# Editing a nanobody against a Paenibacillus YopX domain protein

The starting design is a nanobody (VHH) modelled against a YopX protein domain-containing protein from Paenibacillus. Nothing here is measured: all structures and effects on binding are computed.

Target: MSVSHDSRKGDKIYVIEGFIAKPYFDEEDNFDIMASTRLDVGDSVEYIDWYDKYVGDNLYKNIQYKHHITGEILGAVETYFVTEEVWNGLLDYFKNSDA

Starting nanobody: QVQLQESGGGLVQAGGSLRLSCAASGRTFSIAIMGWFRQAPGKEREFVAAVWRGGGSTYYADSVKGRFTISRDNAKNTVFLQMNSLKPEDTAVYYCAGLAVRNIGGELPIYTYWGKGTQVTVSS

Co-folded model of the target and the binder:
Amino acid sequence: MSVSHDSRKGDKIYVIEGFIAKPYFDEEDNFDIMASTRLDVGDSVEYIDWYDKYVGDNLYKNIQYKHHITGEILGAVETYFVTEEVWNGLLDYFKNSDA
Amino acid sequence: QVQLQESGGGLVQAGGSLRLSCAASGRTFSIAIMGWFRQAPGKEREFVAAVWRGGGSTYYADSVKGRFTISRDNAKNTVFLQMNSLKPEDTAVYYCAGLAVRNIGGELPIYTYWGKGTQVTVSS
């Protein structure tokens, strides 16, 4: 299940693909912040909401989240995140790995 | 492809300490979890410890909690296992392993990579 479908405001969600944190904006906002904060695989953030964002003609689900250290309200594409349930499932897979 | 290389194994007396290292090379940017397993003669391979690449969360098998510490060096794609208060039952071949994950929209492919192993022998 995807983060946008399964998450509620305040849930912990996990980064599965590293990225440079960017401010949350609507589609018409062109402001960029030179972010000093990098998010890496395994970092967790606080889910707030999801929103649609066009990139060209394509519509992508994005996650509005609160950074766990800085408290900034940020946004990123949904596929950078997984739910805590999925996250814990990856650890179980690893612990039970066989060659 | 990812290659994992263990080092730091050897012979140590009970109560002693060893530090294992595992260096990852190749396409390491997709490795989400690194960790250690061990296999003693006549036994199945068992999980020892794991650490996530970014967040520093660690997990341990009950048999090693409080004695072993896993850590990582992000800059060098290297994970360490500090083994203290070693017991004869810790004798095993220790294997480094890595779980690589890539979210490609609608699929979450998972790959596990293994090192060749390093022998740890704890004498009484």
């Amino acid at each position: 299940m995807s983060v946008s479908h399964d998450s509620r405001k305040g849930d912990k969600i996990y980064v599965i693909e590293g990225f440079i944190a960017k401010p949350y904006f609507d589609e018409e906002d062109n402001f960029d912040i030179m972010a000093s904060t990098r998010l890496d695989v395994g970092d967790s953030v606080e889910y707030i909401d999801w929103y649609d964002k066009y990139v060209g003609d394509n519509l992508y689900k994005n996650i509005q989240y609160k950074h766990h250290i800085t408290g900034e309200i940020l946004g990123a594409v949904e596929t950078y995140f997984v739910t805590e349930e999925v996250w814990n499932g990856l650890l179980d897979y690893f612990k039970n790995s066989d060659a | 492809q990812v290659q994992l290389q263990e080092s730091g194994g050897g012979l140590v007396q009970a109560g002693g300490s060893l530090r294992l290292s595992c260096a990852a090379s190749g396409r390491t940017f997709s490795i989400a979890i690194m960790g250690w397993f061990r296999q003693a003669p006549g036994k199945e391979r068992e999980f020892v410890a794991a650490v996530w690449r970014g967040g520093g969360s660690t997990y341990y098998a009950d048999s090693v909690k409080g004695r072993f510490t896993i850590s990582r060096d992000n800059a060098k794609n290297t994970v360490f296992l500090q083994m203290n208060s070693l017991k004869p039952e810790d004798t095993a071949v220790y294997y480094c392993a890595g779980l690589a994950v890539r979210n490609i929209g609608g699929e979450l492919p998972i790959y596990t990579y293994w090192g060749k192993g390093t022998q740890v022998t704890v004498s009484s």

Numbering runs sequentially along each chain, without an antibody scheme.

The nanobody sits against a helical stretch of the target that presents W87, L90, L91, Y93, F94 and K95. Binder I33, F37, F47, A50, A97 and L99 surround target F94. In CDR2, W52 lies against target W87, L90 and L91, while CDR3 reaches out to target I16 and T79. Each variant is compared with the parent sequence, the best design up to that point.

## I to L at position 110

This CDR3 edit is predicted to be harmless but brings no clear gain, so the parent sequence stays. Leucine, an isomer of isoleucine, meets the same target residues, L90 and Y93. Binder T112 also comes to rest against target S97.

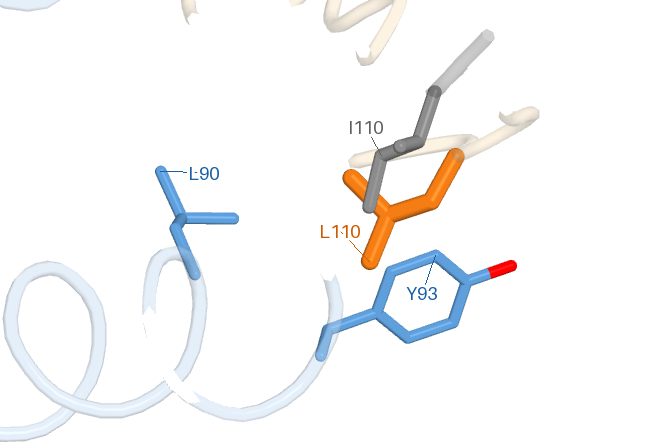
I to L at position 110 beside target L90 and Y93, with the old side chain gray, the new one orange and target residues blue. Only one of the repeated predictions is pictured each time, with dashes for its possible hydrogen bonds; a bond that most other predictions lack is treated as absent in the text.

## I to V at position 33, M to S at position 34

With these CDR1 edits, predicted affinity increases, and the variant becomes the parent sequence. V33 keeps the contact with target F94, while position 34 only grazes it before and after.

Binder A32 now meets target W87, W52 adds N88, and Y59 adds K95, although I110 loses L90. Smaller side chains may let the nanobody settle differently against the helix, but neither edit can be credited alone.

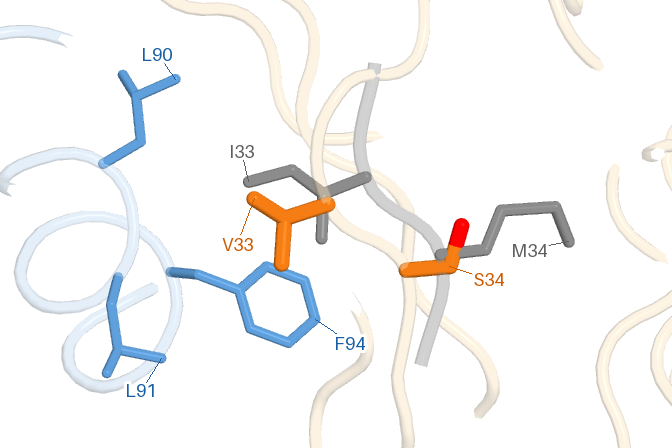
I to V at position 33 and M to S at position 34, with target L90, L91 and F94.

## I to V at position 104, I to L at position 110

This CDR3 pair is computed to be unfavorable and is dropped. Position 104 has no lasting target contact with either residue. L110 adds target L90 to Y93, and binder N103 gains a hydrogen bond to the target T79 backbone. However, binder W52, Y59 and L108 lose target N88, K95 and V86, respectively.

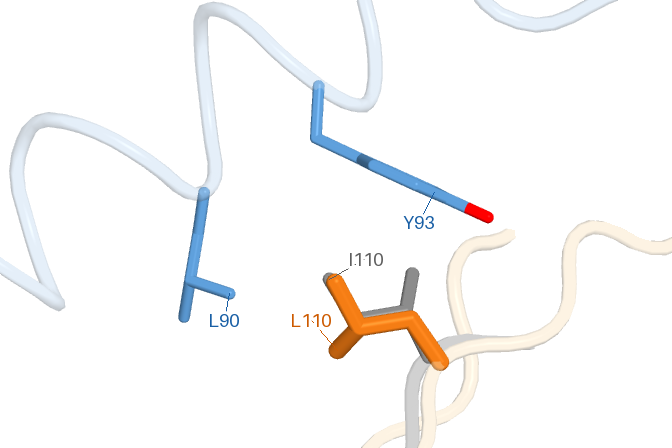
I to L at position 110, with target L90 and Y93.

## I to L at position 110, on the V33/S34 parent sequence

Here the single edit ranks lower and is not kept. L110 again reaches target L90 as well as Y93, but binder Y59 leaves target K95 and L108 leaves V86. The same edit was neutral in the starting design, so its effect appears to depend on the surrounding sequence.

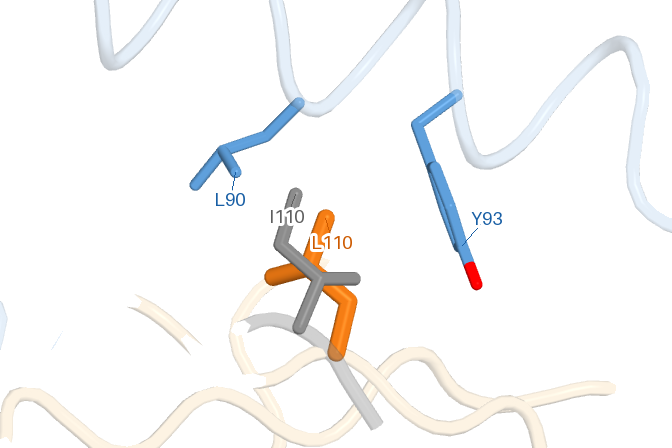
I to L at position 110, near target L90 and Y93.

## A to E at position 50, R to Y at position 53

These CDR2 edits are predicted to be very harmful and are discarded. The variant has no reliable placement on the target. In the parent sequence, A50 touches target F94 and R53 lies against target V41. A charged glutamate beside the F94 ring is a plausible problem, though the tyrosine could also contribute.

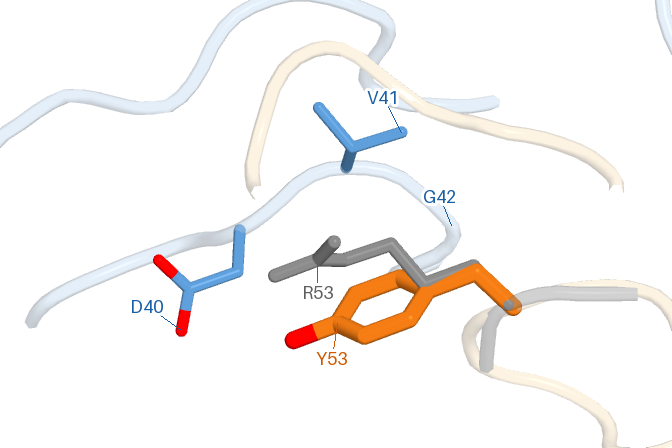
R to Y at position 53, laid onto the parent sequence's pose, with target D40, V41 and G42.

## S to P at position 34, T to S at position 112

The variant ranks far lower and is set aside, with its binding mode unresolved. Binder S34 in CDR1 only brushes target F94, and T112 in CDR3 hydrogen-bonds to target S97. Serine retains a hydroxyl, whereas proline restricts the backbone and removes its amide hydrogen. That makes P34 the likelier cause, although it is not tested alone.

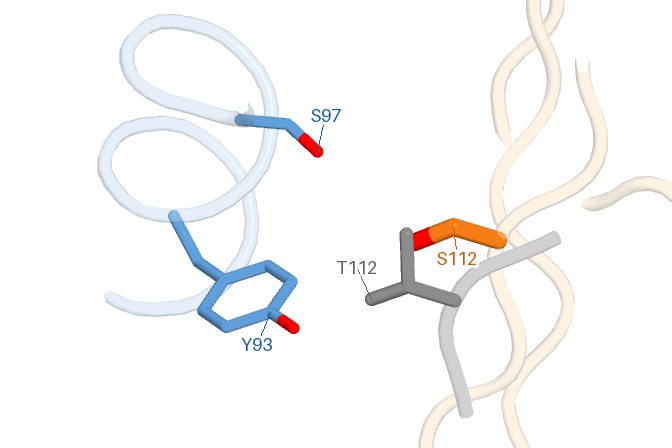
T to S at position 112, with target Y93 and S97.

## F to V at position 29, A to L at position 32

Predicted affinity decreases with this CDR1 pair, and the parent sequence stands. Position 29 loses its faint contact with target V41. L32 meets target I16 and V41 instead of W87, while binder W52 and Y59 lose target N88 and K95. The longer side chain may shift the nanobody along the surface.

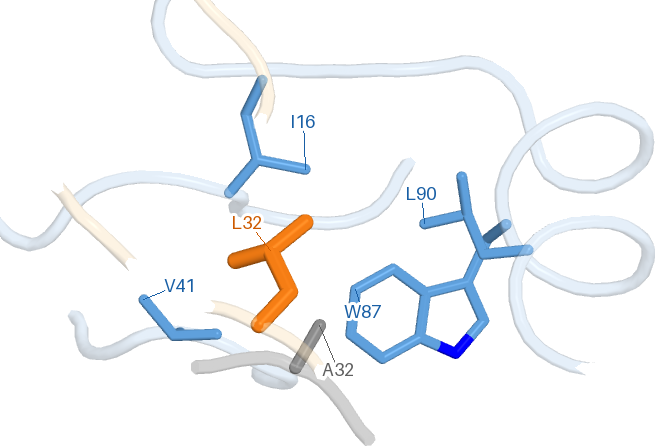
A to L at position 32, with target I16, V41, W87 and L90.

## G to S at position 55

This CDR2 edit is computed to be neutral and is not carried forward. Neither residue makes steady contact with the target. Binder Y59 loses target K95, which suggests that this contact alone is not decisive.

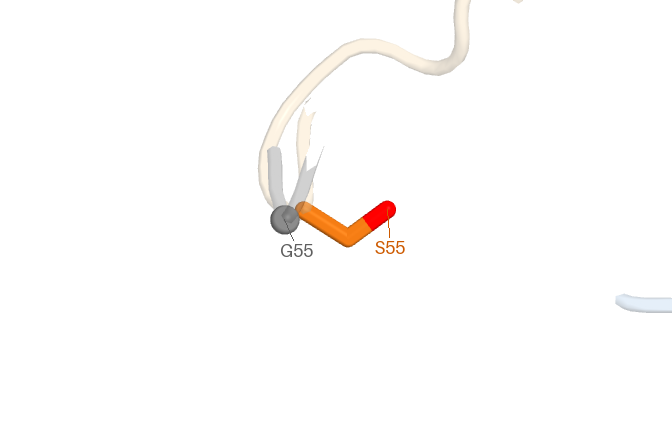
G to S at position 55, with no target residue close enough to draw.

## V to Y at position 101

Tyrosine at this CDR3 position is predicted to impair binding and is not retained. V101 rests against target L90, whereas Y101 meets I16. Binder N103 gains a hydrogen bond to target E17, but A32, W52 and Y59 lose target W87, N88 and K95, respectively. The ring may be too bulky to preserve the fit along the helix.

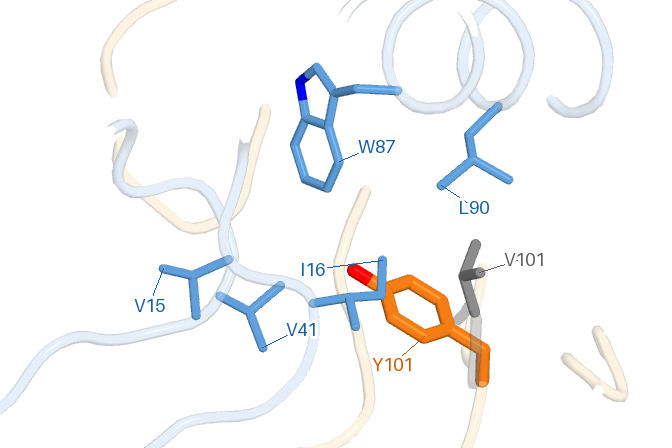
V to Y at position 101, with target V15, I16, V41, W87 and L90.

## L to Y at position 99, L to F at position 108

Together these CDR3 edits are computed to be strongly unfavorable and are dropped. No dependable complex emerges. In the parent sequence, L99 nestles among target L90, Y93 and F94, and L108 covers target V82 and V86. Rigid aromatic rings may not fit where leucines do, but either edit could be responsible.

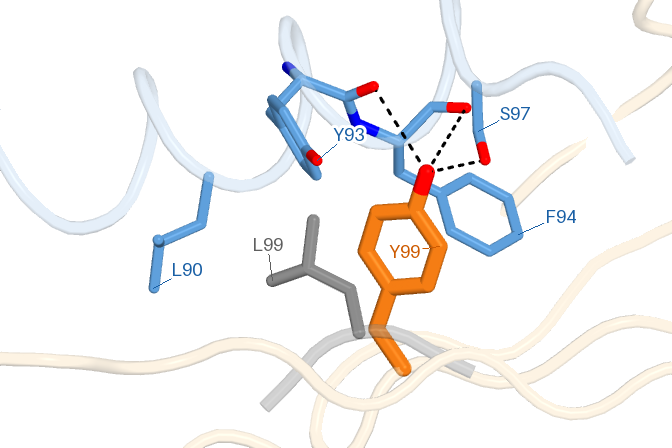
L to Y at position 99, with target L90, Y93, F94 and S97.

## F to I at position 29, G to L at position 35

Predicted affinity decreases sharply with these CDR1 edits, so the parent sequence is unchanged. The variant cannot be placed with confidence. Beforehand, F29 lightly touches target V41 and G35 lightly touches target F94. A leucine where there was no side chain could crowd F94, though the two edits are not separated.

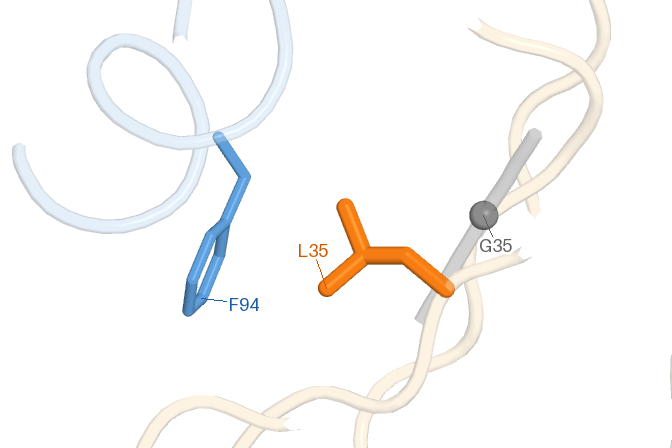
G to L at position 35, with target F94.

## A to M at position 32

This CDR1 edit is predicted to be harmful and is not kept. Like leucine, methionine trades target W87 for I16 and V41. Binder W52 loses target N88, and L108 loses V86. Both longer residues relocate the contact in the same way, suggesting that alanine suits this spot because it is small.

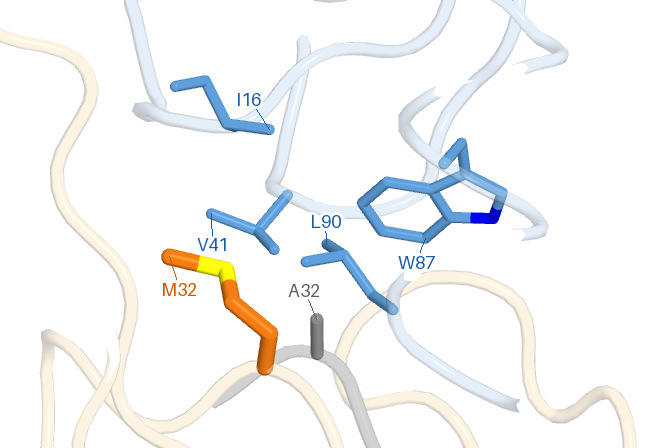
A to M at position 32, with target I16, V41, W87 and L90.

## L to I at position 108, I to G at position 110

This CDR3 pair ranks lower and is discarded. I108 keeps target V82 and V86 and adds L90. G110 replaces side-chain contact with target Y93 by a backbone hydrogen bond, and binder N103 bonds to the target T79 backbone.

Meanwhile, binder F47, W52 and Y59 lose target F94, N88 and K95, respectively. The new contacts may not make up for thinner coverage of the helix.

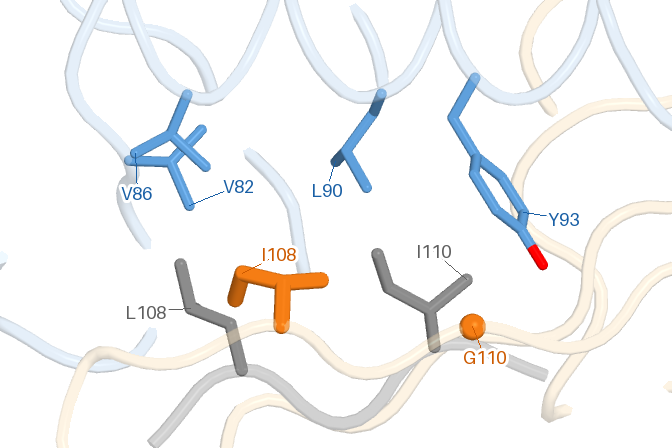
L to I at position 108 and I to G at position 110, with target V82, V86, L90 and Y93.

## Y to T at position 59

Threonine at this CDR2 position is computed to be unfavorable, and tyrosine stays. Y59 spans target L91 and K95, while T59 reaches only K95. Binder W52 also loses target N88, and L108 loses V86. The broad ring probably covers L91 in a way that a short polar side chain cannot.

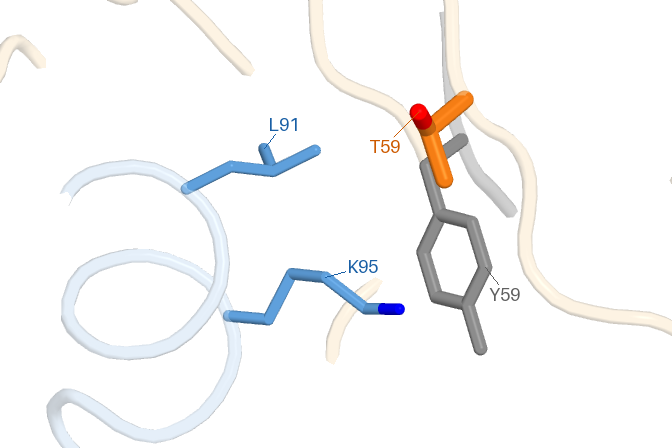
Y to T at position 59, with target L91 and K95.

## N to T at position 103, T to Q at position 112

These CDR3 edits are predicted to impair binding severely and are dropped. How the variant would sit is uncertain. In the parent sequence, N103 touches target I16 and T79 and hydrogen-bonds to the F81 backbone, while T112 bonds to target S97. Both edits alter the reach of a polar group, but their separate effects are unknown.

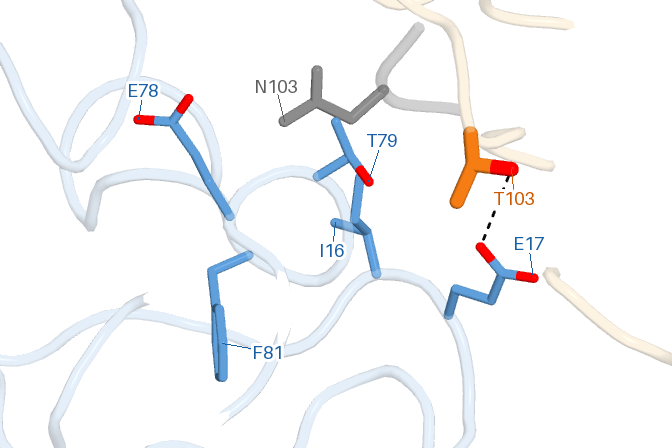
N to T at position 103, with target I16, E17, E78, T79 and F81.

## P to V at position 109

This CDR3 edit is predicted to be helpful, and the variant becomes the parent sequence. Neither proline nor valine has a persistent target contact. Binder R102 gains a salt bridge with target E17, while the hydrogen bonds from N103 to target F81 and from T112 to target S97 disappear. Removing proline's backbone constraint may let the loop bring the opposite charges together.

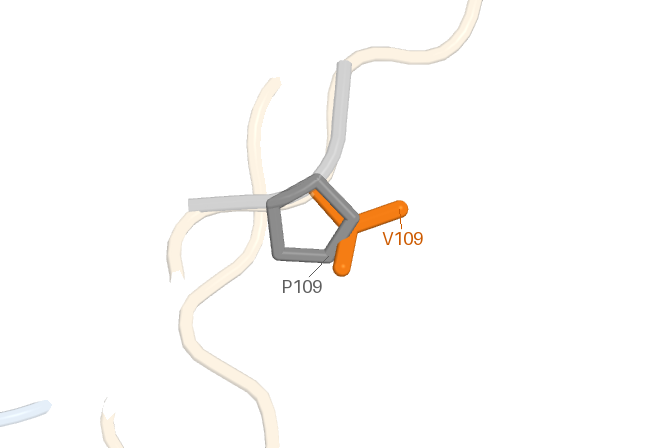
P to V at position 109, with no target residue near enough to draw.

## A to T at position 97, I to L at position 110

Predicted affinity decreases with this CDR3 pair, which is not adopted. Position 97 still touches target F94, and position 110 still touches target Y93. These unchanged contacts do not explain the result.

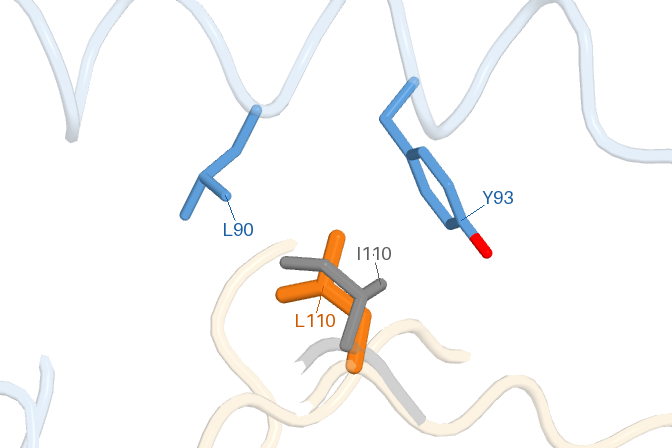
I to L at position 110, alongside target L90 and Y93.

## Y to K at position 111

The variant ranks lower, so the parent sequence remains. This CDR3 position has no stable target contact with either residue. Binder W52 gains target L90 and T112 regains its hydrogen bond to target S97, but L108 loses target V86. Tyrosine may help support the loop's shape, though the contacts do not establish this.

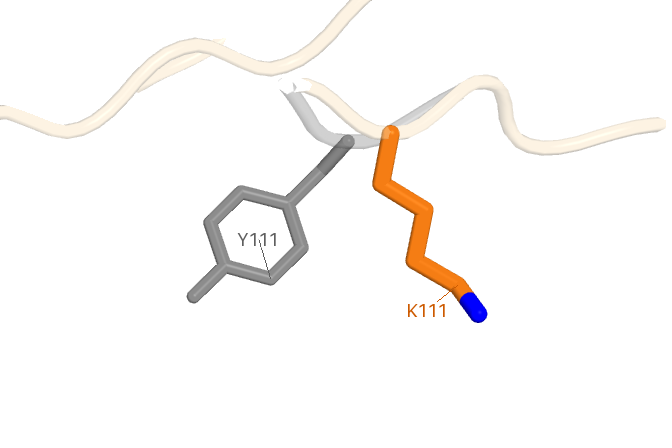
Y to K at position 111, with no target residue in drawing range.

## The final design

The best design carries I to V at position 33, M to S at position 34 and P to V at position 109. It ranks far higher than the starting design, and its interface is predicted with moderate confidence.

Final nanobody: QVQLQESGGGLVQAGGSLRLSCAASGRTFSIAVSGWFRQAPGKEREFVAAVWRGGGSTYYADSVKGRFTISRDNAKNTVFLQMNSLKPEDTAVYYCAGLAVRNIGGELVIYTYWGKGTQVTVSS

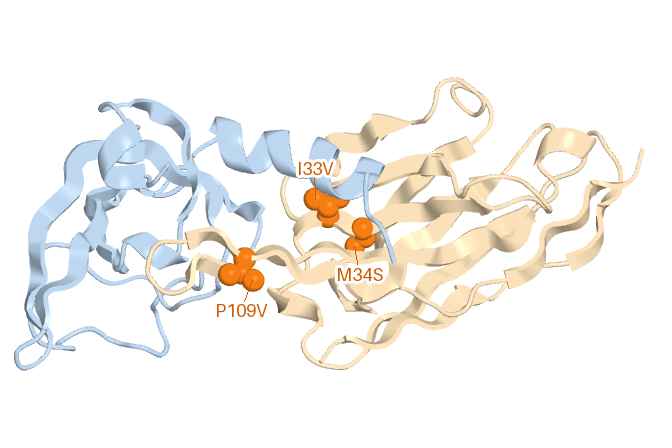
The whole final complex, with the target pale blue, the binder pale orange and side chains that differ from the start as orange spheres.

## What this target wants from a binder

The predictions favor a close, mostly hydrophobic fit around target F94. Binder F37 and F47 supply aromatic surfaces there, alongside compact V33, A50 and A97. Aliphatic L99, L108 and I110 together cover target V82, V86, L90 and Y93. Broad rings at binder W52 and Y59 span target W87, N88, L91 and K95, with a small A32 beside W87.

Around the edges, the favored design has binder V101 against target I16, N103 against T79, and W114 against S97 and A99. Binder R53 hydrogen-bonds to the target V41 backbone, and a positive R102 pairs with target E17, apparently helped by replacing proline at 109.

The predictions argue against more bulk at binder positions 32 and 101, threonine at 59, lysine at 111 and, once V33 and S34 are present, leucine at 110. Proline at 34, leucine at 35, glutamate at 50 and aromatic rings at 99 and 108 are suspect, but appear only in paired edits. Several lower-ranking variants gain a hydrogen bond while losing contacts along the helix, so the predictions favor preserving that fit over adding an isolated bond.